Side-chain swaps in a nanobody modelled against an AlpA-family transcriptional regulator

The surface covered by the nanobody lay mainly along the C-terminal helix of the target, an AlpA-family transcriptional regulator from the Rhizobium/Agrobacterium group. This helix mixes charged side chains with small and aliphatic ones, and a hydrophobic patch adjoins it. All structures and outcomes were predicted by computer, and none was measured in a laboratory.

Target sequence: MHKFDNPNALLTLEEVAEYVGCARSTVYRLVAEGELPRFFKIGKINFMRVATLRTFIEKREQSALAA

Starting nanobody: QVQLVESGGGLVQAGDSLRLSCAASGRTGFTLFDGWFRQALGKEREFVAVIMGFSGRTYYTDSVKGRFTISRDNAKNTVYLQMNSLKPEDTAVYYCARTTSLGRVSVRRPGDYAYWGQGTQVTVSS

Modelled complex:
């Protein structure tokens, strides 16, 4: 709810984990498995754009309908 | 974590309308989709309708298309099922359910929903 309404906002690892309701280590595993989009770095910090996460979720919605 | 409570069921006549509500409490974070299922006496629980958490798109089982409408009021954390032109065949316990998983899930599969309400009885007499 915080910055999730802004598609250009950047989500930290912790913010992505909070959004999807799992531990940070689970987020990394899901990214490695292709079940979440990849992070990119600015300096030492991993980020994911809100738009990227939202587009990915929309694709999951479509998959759930086809299944 | 999340509690779902249905309300609005009752006994009505064929042709009547009824609106079910599914109030969510304790909710934080992500919802992939919310759905309504129904279970008639002696039958398996069947998919009725779904509303997507992000896109807001809706889908219905064929027997209710054009008669039932699922909707959501985010301010009230409530999902609705508007049931028009009710038929005796619609008699069932109606359940709301929620999926929060990003795994591979189906809107139609009850086992893919993590949260369920206790159900509300809808009885349609002829």
């Amino acid at each position: 709810m915080h910055k999730f309404d802004n598609p250009n906002a950047l989500l930290t690892l912790e913010e992505v984990a909070e959004y999807v309701g799992c531990a940070r280590s689970t987020v990394y595993r899901l990214v490695a498995e292709g079940e979440l989009p990849r992070f990119f770095k600015i300096g030492k910090i991993n980020f994911m754009r809100v738009a990227t996460l939202r587009t990915f979720i929309e694709k999951r919605e479509q998959s759930a309908l086809a299944a | 974590q999340v509690q779902l409570v249905e309300s609005g069921g009752g006994l009505v006549q064929a042709g009547d309308s009824l609106r079910l509500s599914c109030a969510a409490s304790g909710r934080t974070g992500f919802t992939l989709f919310d759905g309504w299922f129904r279970q008639a006496l002696g039958k398996e629980r069947e998919f009725v309708a779904v509303i997507m958490g992000f896109s807001g798109r809706t889908y219905y089982t064929d027997s209710v298309k054009g008669r039932f409408t699922i909707s959501r009021d985010n301010a009230k954390n409530t999902v609705y099922l508007q049931m028009n032109s009710l038929k005796p065949e619609d008699t069932a316990v109606y359940y709301c359910a929620r999926t929060t998983s990003l795994g591979r899930v189906s809107v139609r599969r009850p086992g893919d929903y993590a949260y369920w309400g206790q159900g509300t009885q809808v009885t349609v007499s002829s």

Numbering is sequential along each chain and follows no antibody scheme. Every swap was made in the nanobody, and each variant was compared with the parent sequence, meaning the best design up to that point.

1. Met52Tyr and Ser55Gly, both in CDR2, lowered predicted affinity sharply. In the parent sequence, Met52 lay against target Glu61 and Leu65, while Ser55 hydrogen-bonded to Glu61 through both backbone and side chain. The variant could not be placed reliably on the target. Glycine removed a hydroxyl suited to a carboxylate, and tyrosine put a rigid ring where a flexible chain had fitted, so either could have been responsible.

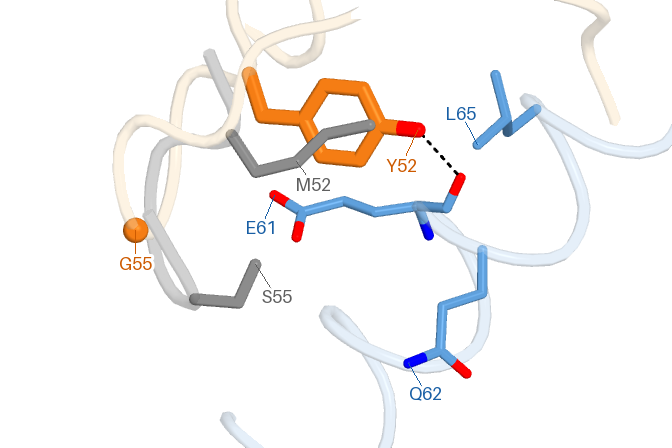
Met52Tyr and Ser55Gly near target Glu61, Gln62 and Leu65, with old side chains in gray, new ones in orange and target residues in blue. The close-ups each come from a single predicted structure, whose polar contacts are dashed; the text follows the consensus of the predictions, so the two can differ.

2. Arg57Leu and Tyr59Phe, also in CDR2, left predicted affinity essentially unchanged, and the parent sequence was retained. Arg57 had only grazed target Gln62, and leucine found no lasting partner. Phe59 rested on target Leu65 as the tyrosine had, suggesting that this contact needed the ring more than the hydroxyl. Nanobody Leu102 also reached target Leu36, with no net benefit.

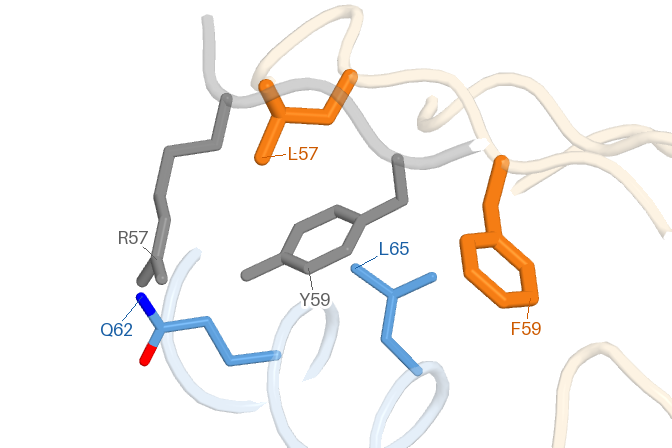
Arg57Leu and Tyr59Phe beside target Gln62 and Leu65.

3. With Phe30Glu in CDR1 and Leu102Glu in CDR3, the variant underperformed badly in silico. Phe30 had covered target Ile57, and Leu102 had covered target Val20. No dependable binding arrangement emerged with the glutamates. Carboxylates are costly to bury against hydrocarbon, which probably accounted for the loss, although the two swaps were not separated.

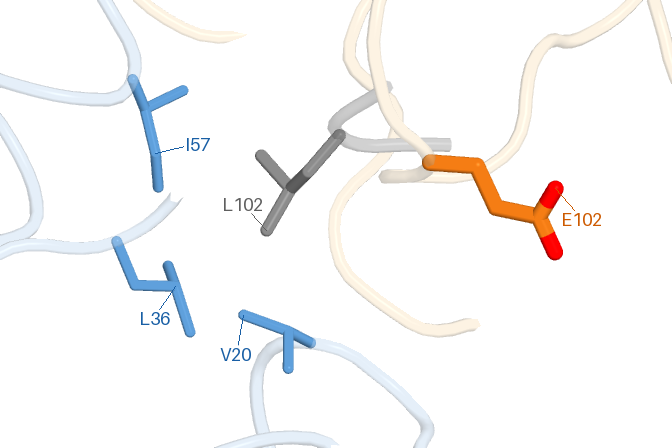
Leu102Glu near target Val20, Leu36 and Ile57, with the variant superposed on the earlier pose.

4. Gly103Thr and Val107Ile in CDR3 made no appreciable difference to predicted affinity and were not adopted. Thr103 settled against target Glu35, whereas the glycine had skimmed Arg60, and nanobody Leu102 again picked up target Leu36. Ile107 preserved the valine's main-chain hydrogen bond with target Ala64 and its packing against Ala64 and Leu65. Isoleucine branches at the beta carbon as valine does, and it appeared to fill the same role.

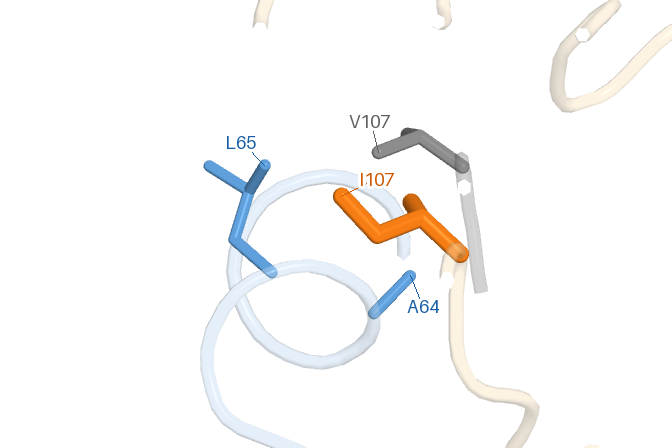
Val107Ile beside target Ala64 and Leu65.

5. Val107Leu, made alone, caused predicted affinity to fall. The valine had held target Ala64 and Leu65, but with leucine the position of the nanobody became uncertain. Since the isomeric isoleucine had been tolerated in variant 4, shape seemed to matter more than hydrophobicity. Beta branching favors an extended backbone and may have helped present the main chain to Ala64.

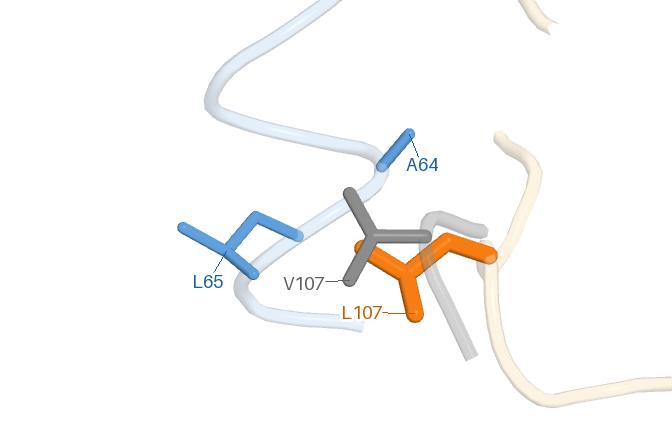
Val107Leu beside target Ala64 and Leu65.

6. Phe33Asn in CDR1 and Arg104Tyr in CDR3 performed on a par with the parent sequence in silico and were set aside. Arg104 had sat close to the like charge of target Arg60, whereas Tyr104 packed against Arg60 and Ala64. Asn33 gave up the phenylalanine's contact with Ala64 and only brushed Glu61. Elsewhere in CDR1, Phe30 left target Ile57 and formed a main-chain hydrogen bond with Tyr19, Thr31 bonded to the backbone of target Val20, and Arg27 met target Gly21. Relief of the repulsion may have offset the lost packing.

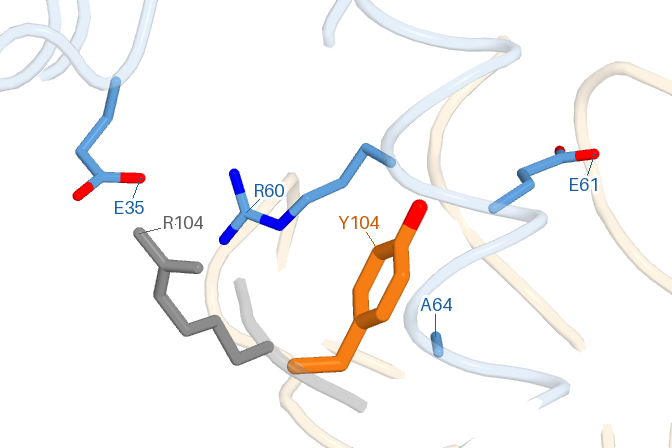
Arg104Tyr among target Glu35, Arg60, Glu61 and Ala64.

7. Met52Lys in CDR2 and Arg108Phe in CDR3 produced a steep fall in predicted affinity. Met52 had spanned target Glu61 and Leu65, Arg108 had hydrogen-bonded to the backbone of Leu65, and the variant yielded no trustworthy complex. Lysine might have complemented Glu61, but it also brought a charge next to the leucine. Phenylalanine, for its part, had no side-chain donor to offer the end of the helix. Either mismatch could have contributed.

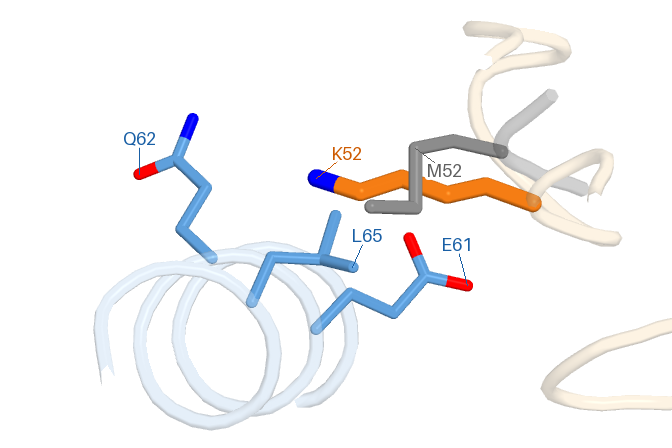
Met52Lys near target Glu61, Gln62 and Leu65.

8. Carrying Leu102Tyr and Arg109Tyr in CDR3, the variant underperformed in silico. Leu102 had lain on target Val20, while Arg109 had no persistent target contact. The variant's placement was too uncertain to assign new contacts. A ring at 102 may have been too bulky for the patch, though an effect of Tyr109 on the shape of the loop could not be excluded.

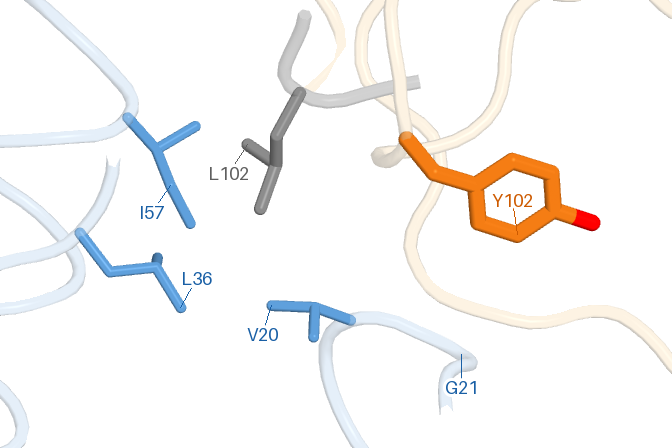
Leu102Tyr near target Val20, Gly21, Leu36 and Ile57, with the variant superposed on the earlier pose.

9. Gly53His in CDR2 and Thr99Asn in CDR3 raised predicted affinity, and this variant became the parent sequence. The contacts did not explain the gain. His53 remained at the fringe of target Glu61, as the glycine had been, and neither residue at 99 engaged the target consistently. Packing was actually lost between nanobody Phe30 and target Ile57, Phe54 and target Arg54, and Leu102 and target Val20. An indirect effect on loop conformation was possible.

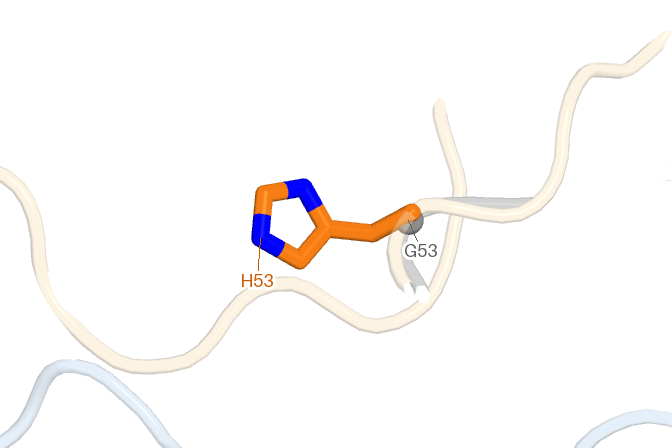
Gly53His, with the old binder superposed on the new pose and no target residue near enough to be drawn.

10. Val107Tyr in CDR3 made predicted affinity fall. The tyrosine still touched target Leu65 but lost the valine's packing and main-chain hydrogen bond with Ala64. Neighboring Arg108 also lost its hydrogen bonds to the backbone of target Leu65 and Ala67. The large ring probably displaced this stretch of the loop, in keeping with a preference for a compact, beta-branched side chain.

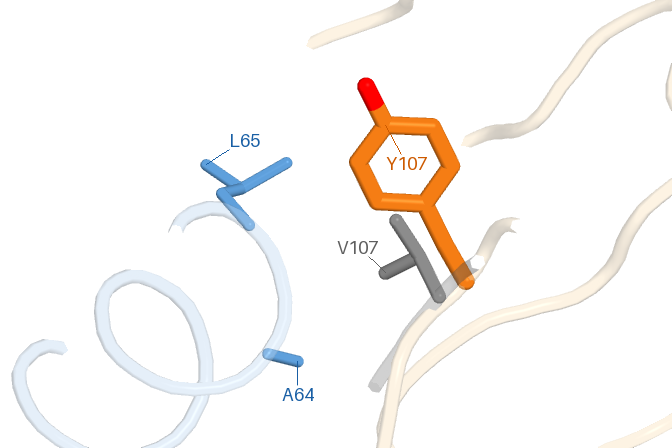
Val107Tyr beside target Ala64 and Leu65.

11. Phe30Lys and Leu32Ile, both in CDR1, underperformed by a wide margin in silico. Phe30 had now been resting on target Val20, and the lysine lay along both Tyr19 and Val20. Leu32 had packed against target Arg60 and Glu61, but isoleucine kept only a glancing contact with Glu61. Nanobody Arg108 lost its bond to target Ala67 as well. As in variant 3, a charge at 30 accompanied a large loss, although the weaker packing at 32 was an equally plausible cause.

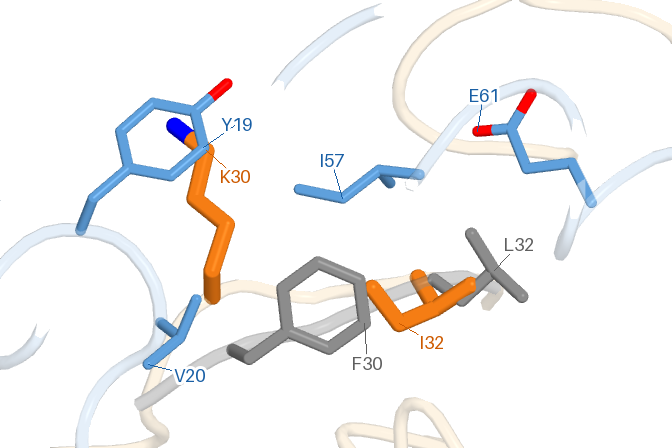
Phe30Lys and Leu32Ile near target Tyr19, Val20, Ile57 and Glu61, with the old binder superposed on the new pose.

12. With Phe33Ile in CDR1 and Val107Ile in CDR3, predicted affinity fell. Ile107 again reproduced the valine's contacts with target Ala64 and Leu65, but Ile33 scarcely reached Ala64, which the phenylalanine had covered. Nanobody Val105 moved onto Ala64 without making up the difference. Position 33 was therefore the likelier source of the loss. Its ring had been dispensable in variant 6, but there Tyr104 had covered Ala64 and removed a repulsion.

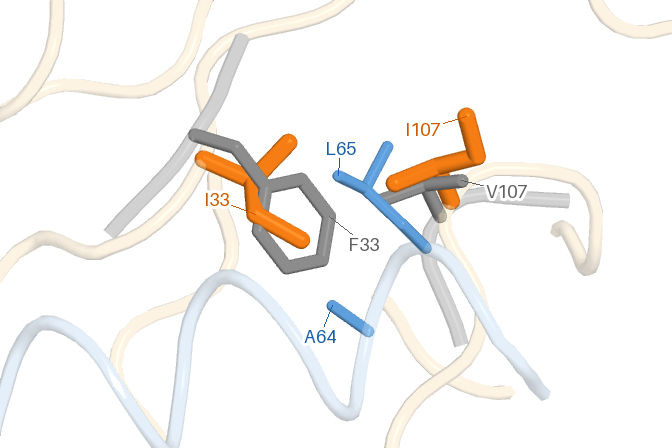
Phe33Ile and Val107Ile beside target Ala64 and Leu65.

13. Phe54Thr, a lone swap in CDR2, outperformed the parent sequence in silico and replaced it, joining His53 and Asn99. The phenylalanine had extended over target Tyr19, Val20 and Ile57. Threonine sat against Ile57 and Glu58 and kept the backbone hydrogen bond to Glu61. Nanobody Phe30 gained target Tyr19 and Ile57, and Ser55 gained target Glu58. The smaller side chain apparently made room for Phe30 on the hydrophobic patch and let CDR2 settle along the helix.

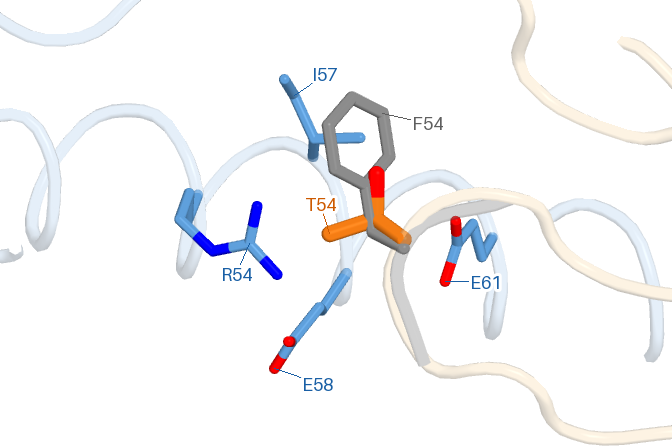
Phe54Thr among target Arg54, Ile57, Glu58 and Glu61, with the old binder superposed on the new pose.

14. His53Arg in CDR2 and Leu102Asp in CDR3 lowered predicted affinity. Arginine, like histidine, stayed marginal to target Glu61. In the current parent sequence, Leu102 lay on target Val20 and hydrogen-bonded through its backbone to Arg60, whereas aspartate made only a faint contact with target Arg29. Nanobody Phe30 traded target Tyr19 for Leu30, Leu32 traded target Glu61 for Arg60, and Thr54 left target Glu58. The acid may have been poorly suited to a site bordered by hydrophobic residues and target Glu35.

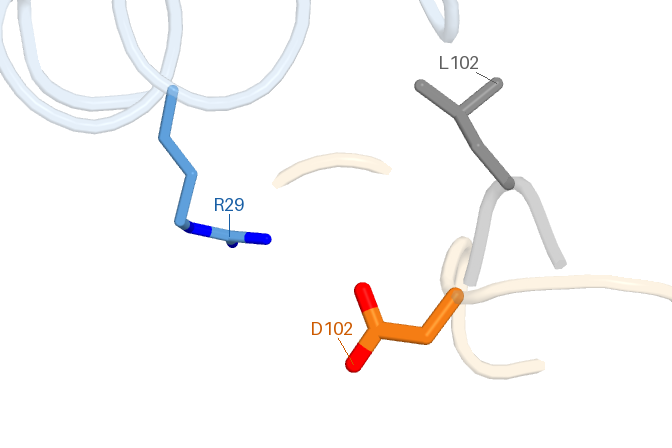
Leu102Asp near target Arg29, with the old binder superposed on the new pose.

15. After Leu102Gln and Ala114Ser in CDR3, predicted affinity rose, and both swaps entered the parent sequence. Gln102 gave up the leucine's contacts with target Val20 and Arg60 and packed against Glu35. Position 114 had no stable target contact before or after. The shifts at nanobody Phe30, Leu32 and Thr54 repeated those of variant 14, so they could not alone explain the gain, but here Phe30 also reached target Leu36. A neutral amide probably suited the neighborhood of Glu35 better than an acid had, although Ser114 may have contributed indirectly.

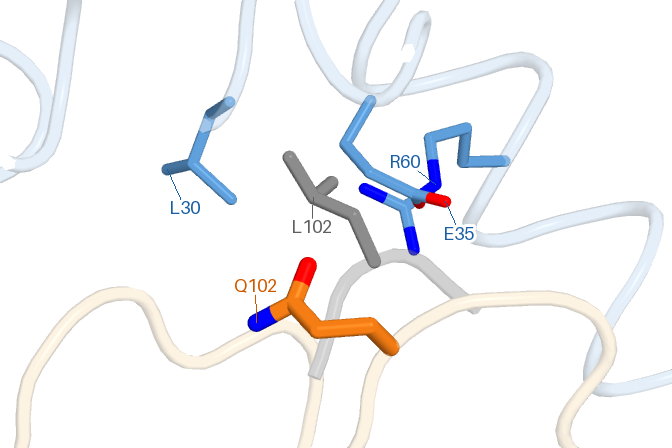
Leu102Gln near target Leu30, Glu35 and Arg60, with the old binder superposed on the new pose.

16. Ser101Trp and Val105Leu in CDR3 sent predicted affinity down steeply. Both original residues had been peripheral, Ser101 near target Arg60 and Val105 near target Ser63, Ala64 and Ala67. Trp101 packed against target Glu35, Ile57 and Arg60, Leu105 against Ala64, and nanobody Leu32 regained target Glu61. However, Phe30 was drawn off target Leu30 and Leu36, and Gly103 lost its backbone hydrogen bond to Glu35. The added bulk seemed to displace interactions worth more than those it created.

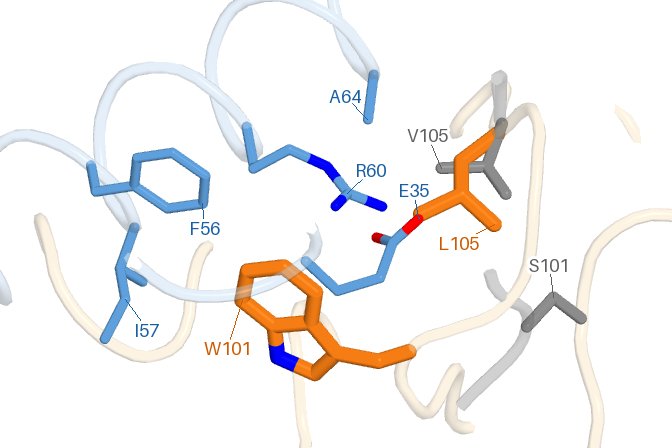
Ser101Trp and Val105Leu among target Glu35, Phe56, Ile57, Arg60 and Ala64, with the old binder superposed on the new pose.

The best design was variant 15, which carried Gly53His, Phe54Thr, Thr99Asn, Leu102Gln and Ala114Ser. It far outperformed the starting nanobody in silico, although its modelled interface was only moderately confident.

Final nanobody: QVQLVESGGGLVQAGDSLRLSCAASGRTGFTLFDGWFRQALGKEREFVAVIMHTSGRTYYTDSVKGRFTISRDNAKNTVYLQMNSLKPEDTAVYYCARNTSQGRVSVRRPGDYSYWGQGTQVTVSS

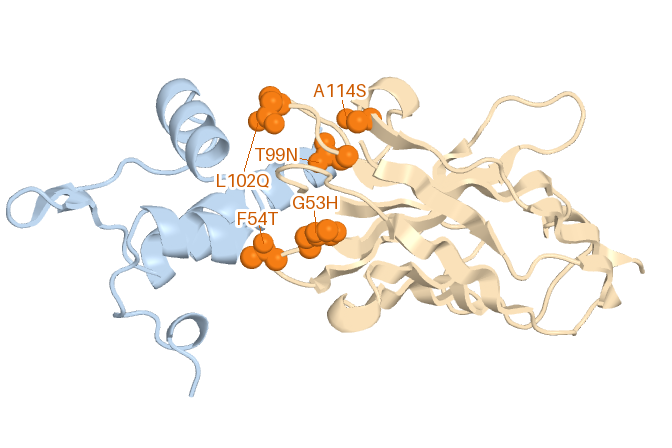
The final complex, with the target in pale blue, the nanobody in pale orange and side chains that differ from the start as orange spheres.

Overall, the predictions favored a binder that covered the hydrophobic patch and followed the C-terminal helix closely. Nanobody Phe30 supplied an aromatic ring for target Val20, Leu30, Leu36 and Ile57, and a small residue at 54 appeared to leave it room. Target Glu61 took hydrogen bonds from the backbone at 54 and from Ser55, while nanobody Arg57 bonded to target Gln62 and Leu32 lay on target Arg60. Target Ala64 and Leu65 were covered by flexible Met52, rings at 33 and 59, and a compact, beta-branched residue at 107. The target's terminal backbone was met by hydrogen bonds from Ser106, Val107 and Arg108, and target Glu35 by neutral Gln102 and the backbone of Gly103.

The clearest changes to avoid were leucine and tyrosine at 107, each disfavored on its own. On the less certain evidence of paired swaps, the predictions also disfavored a charge at 30, an acid or tyrosine at 102, lysine or tyrosine at 52, removal of the hydrogen-bonding side chains at 55 and 108, and added bulk at 101 and 105 that pulled Phe30 from its patch.